# Side-chain changes in a minibinder against a Legionellaceae chagasin-domain protein

The starting design is a helical minibinder of 93 residues that sits against its target through helix 1, helix 3 and a loop. The target is a proteinase inhibitor I42 chagasin domain-containing protein from Legionellaceae, possibly a single domain of it. None of these binders has been made or assayed, and all structures and binding outcomes are computed.

Target sequence: MKVLFSSLLLGFSMMAHANDELSLDVNIKDPSFALSLPANPTTGFQWTVAQYDKNLLTLSASVYEKPKTNLVGAGGVMHFTFVVQKGKVLPEHTQIQLKYARSWEPKSAIVKTVQVNFVR

Starting binder sequence: DVVLTEEEKRIIPRDFRNFANAQKEEIADQMRGRGIPGVDEFARQADRLIERYISEVRRVLNRGFTSPRVNRLFARFDRDILAIYQRFVRRSQ

Predicted complex (target, then binder):
């Protein structure tokens, strides 16, 4: 691994330490949406959903998409699909917290917060 | 040393295995793309290496978990799987 991908692995590790504020508009008539994030599991890091309103949303899928290239250190995309639960009064917004971490090294975690805005 | 929950004892080996399998698959893909023979034999040797490391990870979790101890296994696995791959590269030359 390191001999094959060392330069790209280092660059990926530096990017994984960034925190960003994210916003997403979801049409109230289409109650399903996805969050897609770059990921490289060969680094030992992976995305998890750390916090969301489980009375409002259901996490219906977690799917890793491999890169379409065999280039060293290319990495893929993690996709999380959420569905708004039926019969719920929609707030103006809700927050989803995502964590990119090695499970054995939580102090290195990168946290991203996504504000989901319900729009007409 | 940190006492882990039962859930953490399940999650950490699973995640280490996911990392190890991702490395194995990237190397196998590289071998196929470069025409290096022996991908199936490499995969069998890599699978045996992965199982040895998962046992080592579980031992660390049960006897005295620290993040640095698992990170040392991570780094050692990287060196060991590369060593397996390099034997196949040398044979192809």
């Amino acid at each position: 691994m390191k001999v094959l991908f060392s330069s790209l692995l280092l660059g990926f590790s530096m990017m994984a330490h960034a925190n960003d504020e994210l916003s997403l508009d979801v049409n109230i008539k289409d109650p399903s949406f996805a969050l897609s994030l770059p990921a490289n599991p060969t680094t030992g890091f992976q995305w998890t959903v750390a916090q969301y309103d489980k009375n409002l949303l259901t996490l219906s899928a977690s799917v890793y998409e491999k890169p379409k290239t065999n280039l060293v250190g290319a990495g893929g995309v993690m996709h999380f699909t959420f569905v708004v639960q039926k019969g719920k009064v929609l707030p103006e917004h809700t927050q989803i917290q995502l964590k990119y971490a090695r499970s054995w090294e939580p102090k290195s975690a990168i946290v991203k917060t996504v504000q989901v805005n319900f729009v007409r | 040393d940190v006492v882990l929950t039962e859930e953490e004892k399940r999650i950490i080996p699973r995640d280490f295995r996911n990392f190890a399998n991702a490395q194995k698959e990237e190397i196998a893909d590289q071998m196929r793309g470069r025409g290096i023979p022996g991908v199936d034999e490499f995969a069998r040797q890599a699978d045996r290496l992965i199982e040895r490391y998962i046992s080592e990870v579980r031992r660390v979790l049960n006897r005295g978990f620290t993040s640095p101890r698992v990170n040392r296994l991570f780094a050692r696995f990287d060196r060991d799987i590369l060593a397996i791959y390099q034997r196949f590269v040398r044979r192809s030359q």

Much of the starting interface surrounds target W104. Binder I12, F16, F65, V70 and F74 rest against it, binder S67 hydrogen-bonds to its backbone, and binder N71 hydrogen-bonds to both it and target E105. Nearby, binder F19, A22, Q23 and F74 cover the target stretch from P41 to G44, while binder D15 hydrogen-bonds to target Q46 and S103.

Each round introduces mutations into the parent sequence, meaning the best binder so far.

## Around target T43 and W104

In round 1, F74->Y is predicted to underperform the parent sequence by a wide margin. Binder F74, on helix 3, lies against target T43 and W104, whereas the tyrosine variant cannot be placed reliably on the target. The added hydroxyl may not fit at the end of a rigid ring here, although there are no contacts to confirm this.

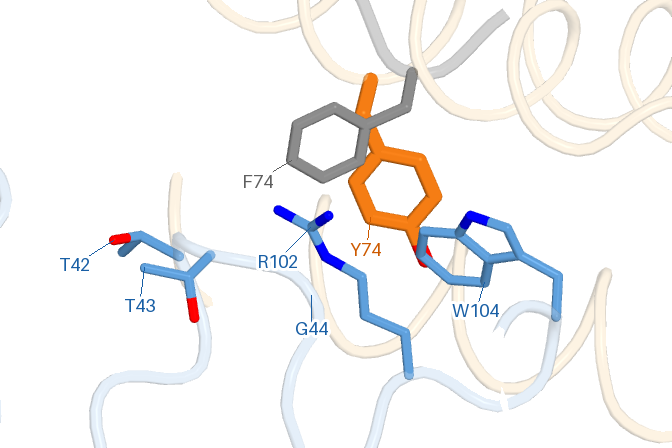
F74->Y beside target T43, R102 and W104, with the old side chain in gray, the new one in orange and target residues in blue. Only one of the repeated predictions is pictured each time, with dashes for its possible hydrogen bonds; the text counts only contacts that most of the models share.

In round 2, D15->Q + L82->P renders the modelled binder far less sticky toward the target. Binder D15 on helix 1 hydrogen-bonds to target Q46 and S103 in the parent, and binder L82 on helix 3 has no lasting target contact. The variant has no dependable binding geometry. Removing the carboxylate could weaken those bonds, and proline could disrupt helix 3, but the two effects cannot be separated.

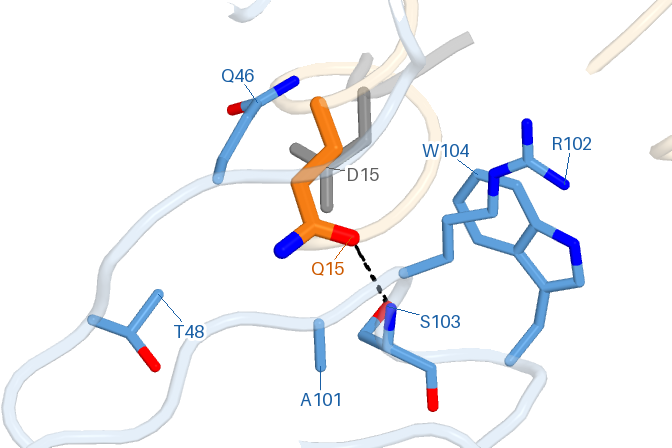
D15->Q beside target Q46, S103 and W104.

In round 3, computed binding strength for the F74->Q variant seems higher than for the parent sequence. Glutamine exchanges ring packing against target T43 and W104 for a hydrogen bond to the T43 backbone, and binder D15 gains a backbone hydrogen bond to target Q46. A slender, flexible amide can plausibly satisfy a polar backbone group that phenylalanine only covers. F74->Q is carried forward.

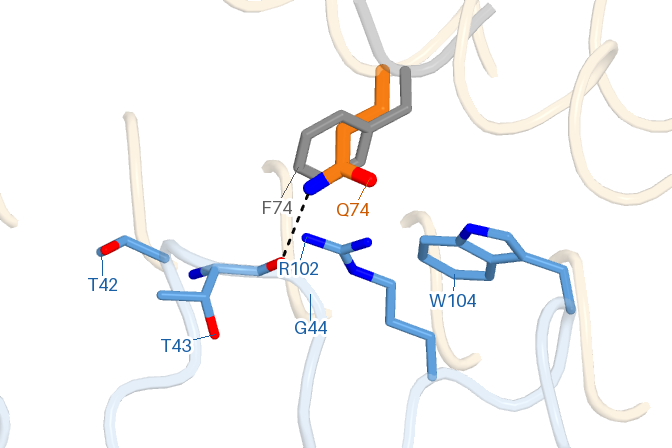
F74->Q beside target T43, G44 and W104.

## The target N70 to G73 loop and the W104 region

In round 4, the prediction is that E26->W + F65->A makes the binder much worse at holding the target. In the parent, binder E26 on helix 1 leans on target V72 and hydrogen-bonds to the backbone of target G73, while binder loop residue F65 meets target W104. The variant finds no convincing placement. Crowding of the target loop by tryptophan, loss of aromatic cover on target W104, or both could be responsible.

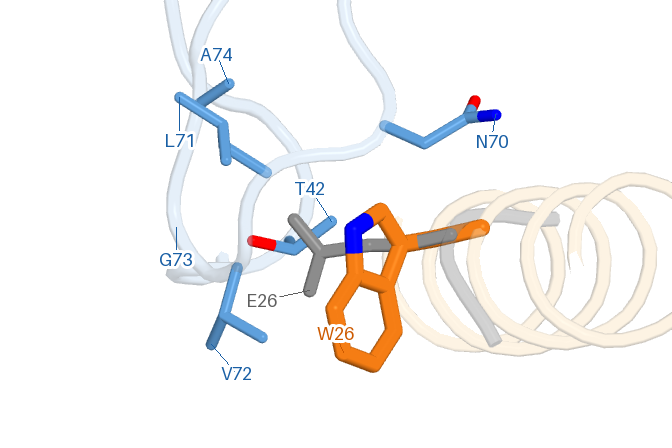
E26->W beside target T42, V72 and G73.

In round 5, under F65->Y, predicted binding is essentially unaffected. Packing against target W104 gives way to a hydrogen bond with its backbone, apparently an even exchange that preserves an aromatic ring in the binder loop. The parent keeps F65.

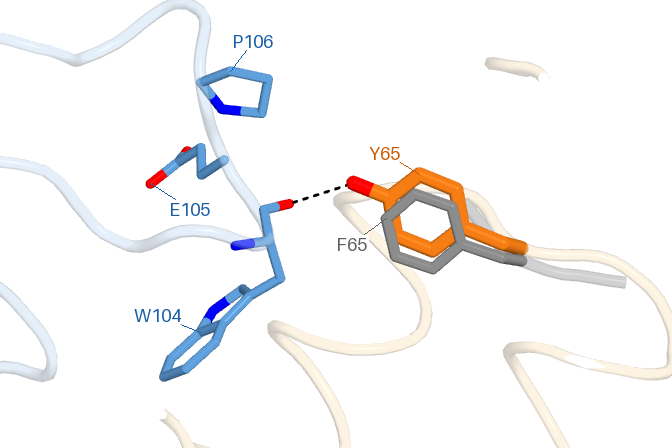
F65->Y beside target W104, E105 and P106.

In round 6, Q30->A roughly matches the parent sequence in the calculation. Binder Q30 on helix 1 rests on target V72, while alanine only grazes target N70 and V72. The longer side chain therefore seems to contribute little. The parent keeps Q30.

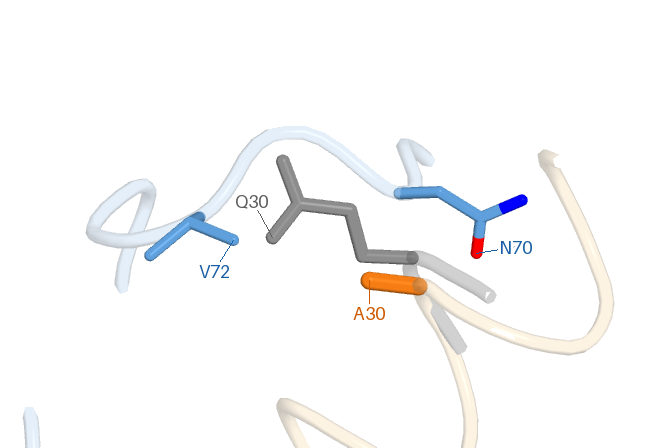
Q30->A beside target N70 and V72.

In round 7, Q74->H leaves the binder much less sticky in the model. The hydrogen bond to the target T43 backbone disappears, and histidine makes only glancing contact with target T42, T43, G44 and R102. The backbone hydrogen bond between binder D15 and target Q46 is also lost. Together with phenylalanine and tyrosine, histidine suggests that a ring, even a polar one, cannot reproduce the reach and geometry of glutamine. Binder Q74 stays.

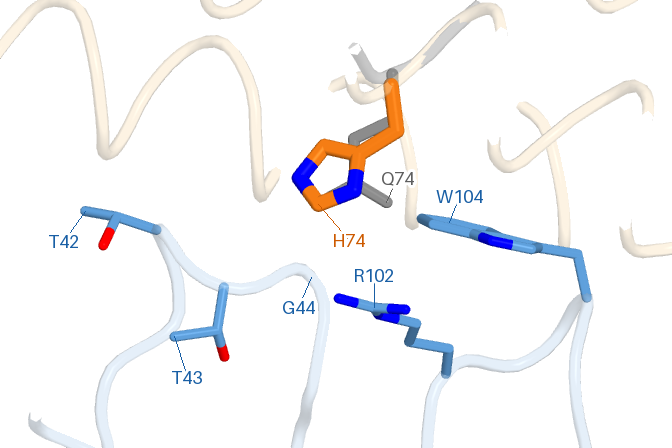
Q74->H beside target T42, T43, G44 and R102.

In round 8, predicted binding strength for S67->N is lower than for the parent sequence. Binder S67 on helix 3 hydrogen-bonds to the target W104 backbone and sits against target E105, whereas asparagine merely brushes target W104, E105 and P106. The short hydroxyl side chain probably suits this close approach better than a larger amide. Serine is retained.

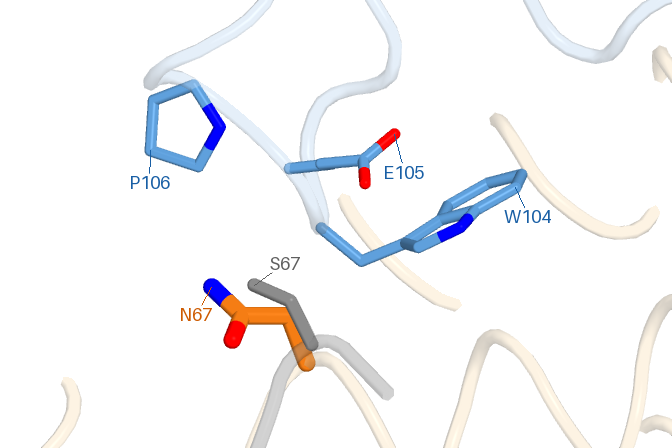
S67->N beside target W104, E105 and P106.

## Target T42, E105 and G73

In round 9, Q23->N + N71->R is predicted to make the binder better at holding the target. On helix 1, binder N23 keeps the packing that glutamine has against target T42 and adds a hydrogen bond to its backbone. On helix 3, binder R71 replaces hydrogen bonds to target W104 and E105 with packing and a salt bridge to E105.

Elsewhere, binder F19 and Q74 now meet target W104, with Q74 also hydrogen-bonding to it, and binder S67 loses its packing against target E105. The shorter amide, the charge pair or these adjustments could each help, so neither mutation can be credited alone. Both are carried forward.

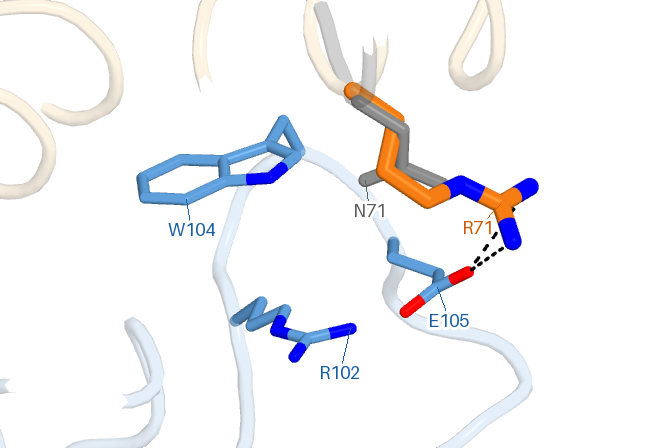
N71->R beside target R102, W104 and E105.

In round 10, under E26->S, computed binding is better. Serine preserves the hydrogen bond to the target G73 backbone but gives up packing against target T42 and V72, and binder I27 now settles against V72. The smaller residue may let this hydrophobic neighbor reach the loop without sacrificing the polar link. E26->S joins the parent sequence.

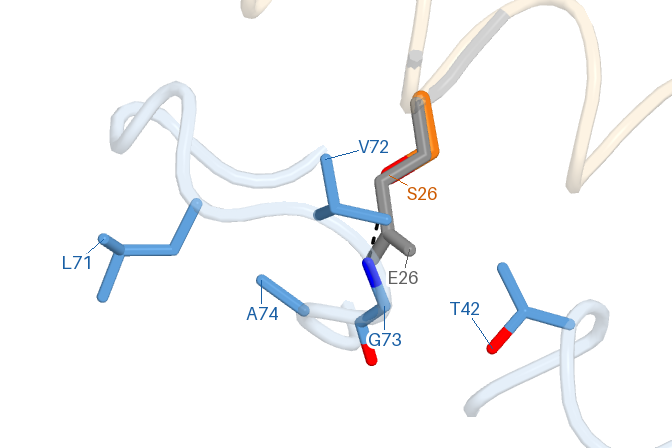
E26->S beside target T42, V72 and G73.

## Target P41 to Q46 and the binder N-terminus

In round 11, F19->W falls far short of the parent sequence in the prediction. Binder F19 on helix 1 spans target T42, T43, G44 and W104. Tryptophan adds a hydrogen bond to the target T42 backbone and keeps the other packing, except against W104. Binder D15 also loses its backbone hydrogen bond and packing with target Q46, and binder N18 loses its hydrogen bond to that residue. The larger ring may push this part of the helix out of position, and the parent keeps F19.

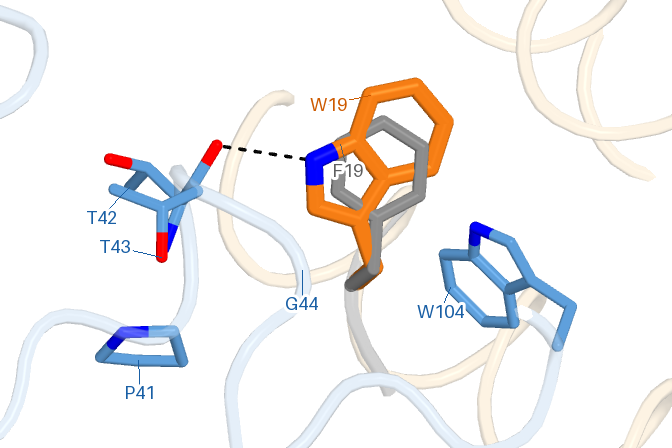
F19->W beside target T42, T43, G44 and W104.

In round 12, N18->S renders the modelled binder no more or less sticky. Serine scarcely reaches target Q46, to which asparagine hydrogen-bonds, and binder D15 again loses its backbone hydrogen bond and packing there. These contacts thus appear dispensable, which points to bulk or the lost target W104 contact as the likelier problem in round 11. The parent keeps N18.

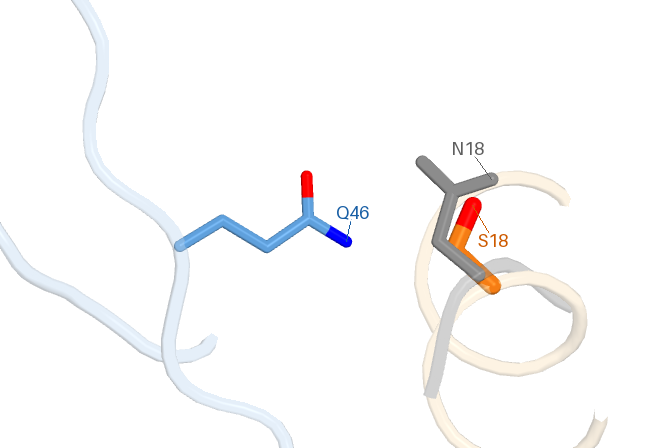
N18->S beside target Q46.

In round 13, expected binding strength for D1->S is about level with the parent sequence. Neither residue makes a persistent target contact from the binder's N-terminal loop, so removing the charge plausibly goes unfelt at the interface. The mutation is not kept.

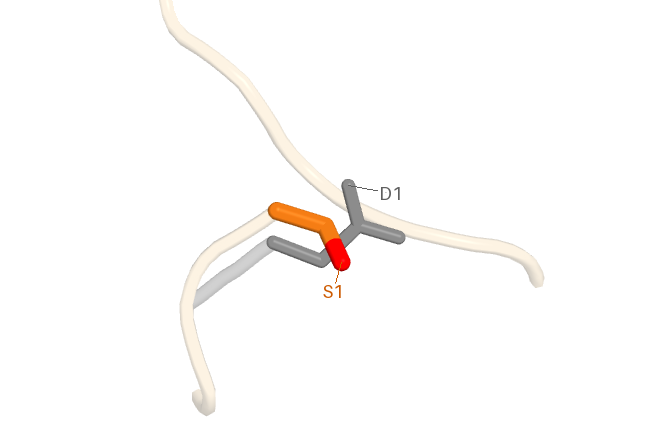
D1->S, with no target residue close enough to be drawn.

## Charged contacts and the helix 1 face

In round 14, R71->M is predicted to make the binder no better or worse at holding the target. Arginine lies along target W104 and E105 and forms a salt bridge with the latter. Methionine cannot form that bridge, but rests against both residues and target R102. Packing by a long, flexible side chain can evidently stand in for the charge pair. The parent keeps R71.

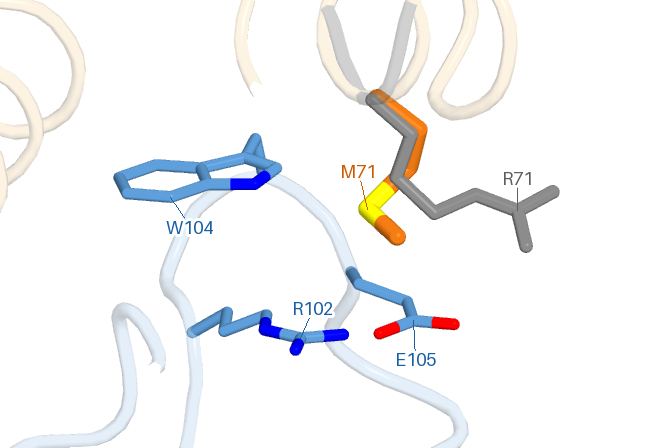
R71->M beside target R102, W104 and E105.

In round 15, under A22->R, modelled binding is about unchanged. Arginine retains the contacts of alanine with target P41 and T42 and extends to target Y64. Binder D15 trades its backbone hydrogen bond and packing with target Q46 for another hydrogen bond to it, and binder S67 regains packing against target E105. The cost of ordering a long side chain may offset the added contact. The parent keeps A22.

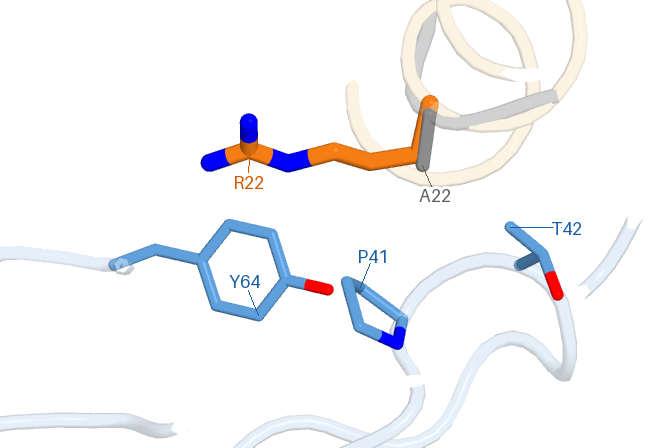
A22->R beside target P41, T42 and Y64.

In round 16, D29->S approximately matches the parent sequence in computed binding. Binder D29 on helix 1 forms a salt bridge with target K66, while serine only skims target T69 and N70. The bridge seems to add little, as is common when water competes for charged groups. The parent keeps D29.

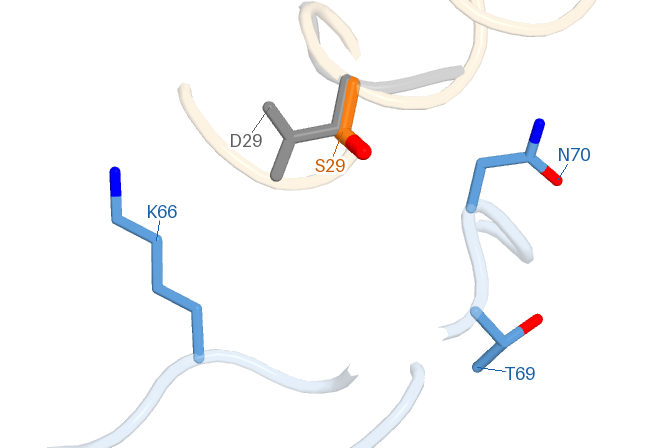
D29->S beside target K66, T69 and N70.

In round 17, S26->V is predicted to render the binder far less sticky. Serine hydrogen-bonds to the target G73 backbone, and the valine variant has no reliable bound arrangement. Both glutamate and serine make that bond, so the likely inference is that this position needs a polar side chain, although the branching of valine could also crowd the loop. Binder S26 stays.

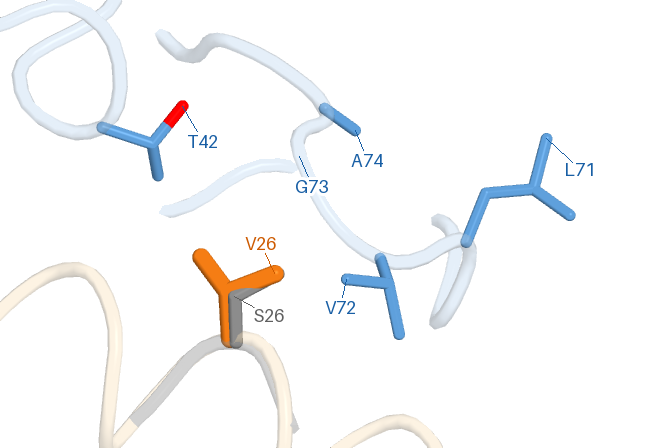
S26->V, with the variant laid onto the earlier design's pose, beside target T42, V72 and G73.

In round 18, computed binding strength for F19->Y seems level with the parent sequence. Tyrosine loses the packing against target T43 but still spans target T42, G44 and W104. The contrast with tryptophan suggests that a single six-membered ring suits this space. The parent keeps F19.

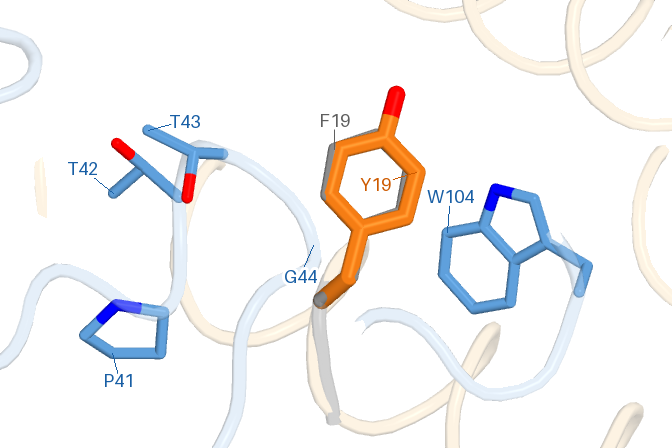
F19->Y beside target T42, G44 and W104.

## The interface as a whole

The best design carries Q23->N + E26->S + N71->R + F74->Q, from rounds 3, 9 and 10. It is predicted to bind far better than the starting design, and its interface is modelled with confidence.

Final binder sequence: DVVLTEEEKRIIPRDFRNFANANKESIADQMRGRGIPGVDEFARQADRLIERYISEVRRVLNRGFTSPRVRRLQARFDRDILAIYQRFVRRSQ

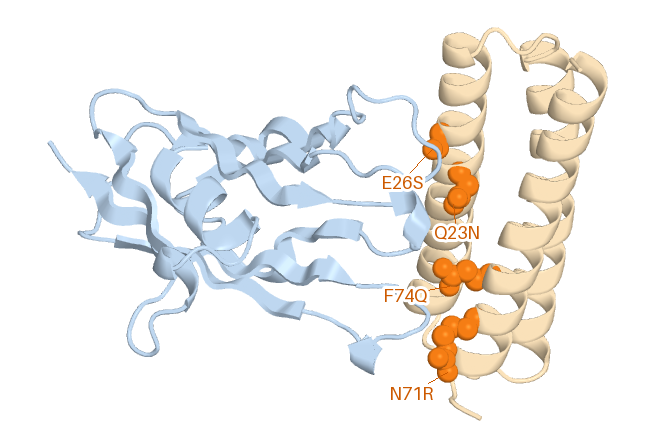
The whole final complex, with the target in pale blue, the binder in pale orange and the side chains that differ from the start as orange spheres.

The predictions favor a binder that surrounds target W104 with nonpolar side chains and hydrogen-bonds to the target backbone. Binder I12, F16, F19, F65 and V70 supply the packing, with phenylalanine or tyrosine acceptable at 19 and 65; the other three are not varied here. The favored backbone links join binder Q74 to target T43, binder S26 to target G73 and binder S67 to target W104. Binder N23 adds one to target T42, though its benefit is seen only together with N71->R. At binder position 71, a long arginine or methionine serves about equally well beside target W104 and E105.

Binder positions 1, 18, 22, 29 and 30 tolerate the mutations examined. The predictions disfavor rings at binder position 74, tryptophan at 19, valine at 26 and asparagine at 67, as well as the pairs D15->Q + L82->P and E26->W + F65->A. Where the binder approaches the target backbone, they generally favor a polar side chain of suitable reach over added bulk.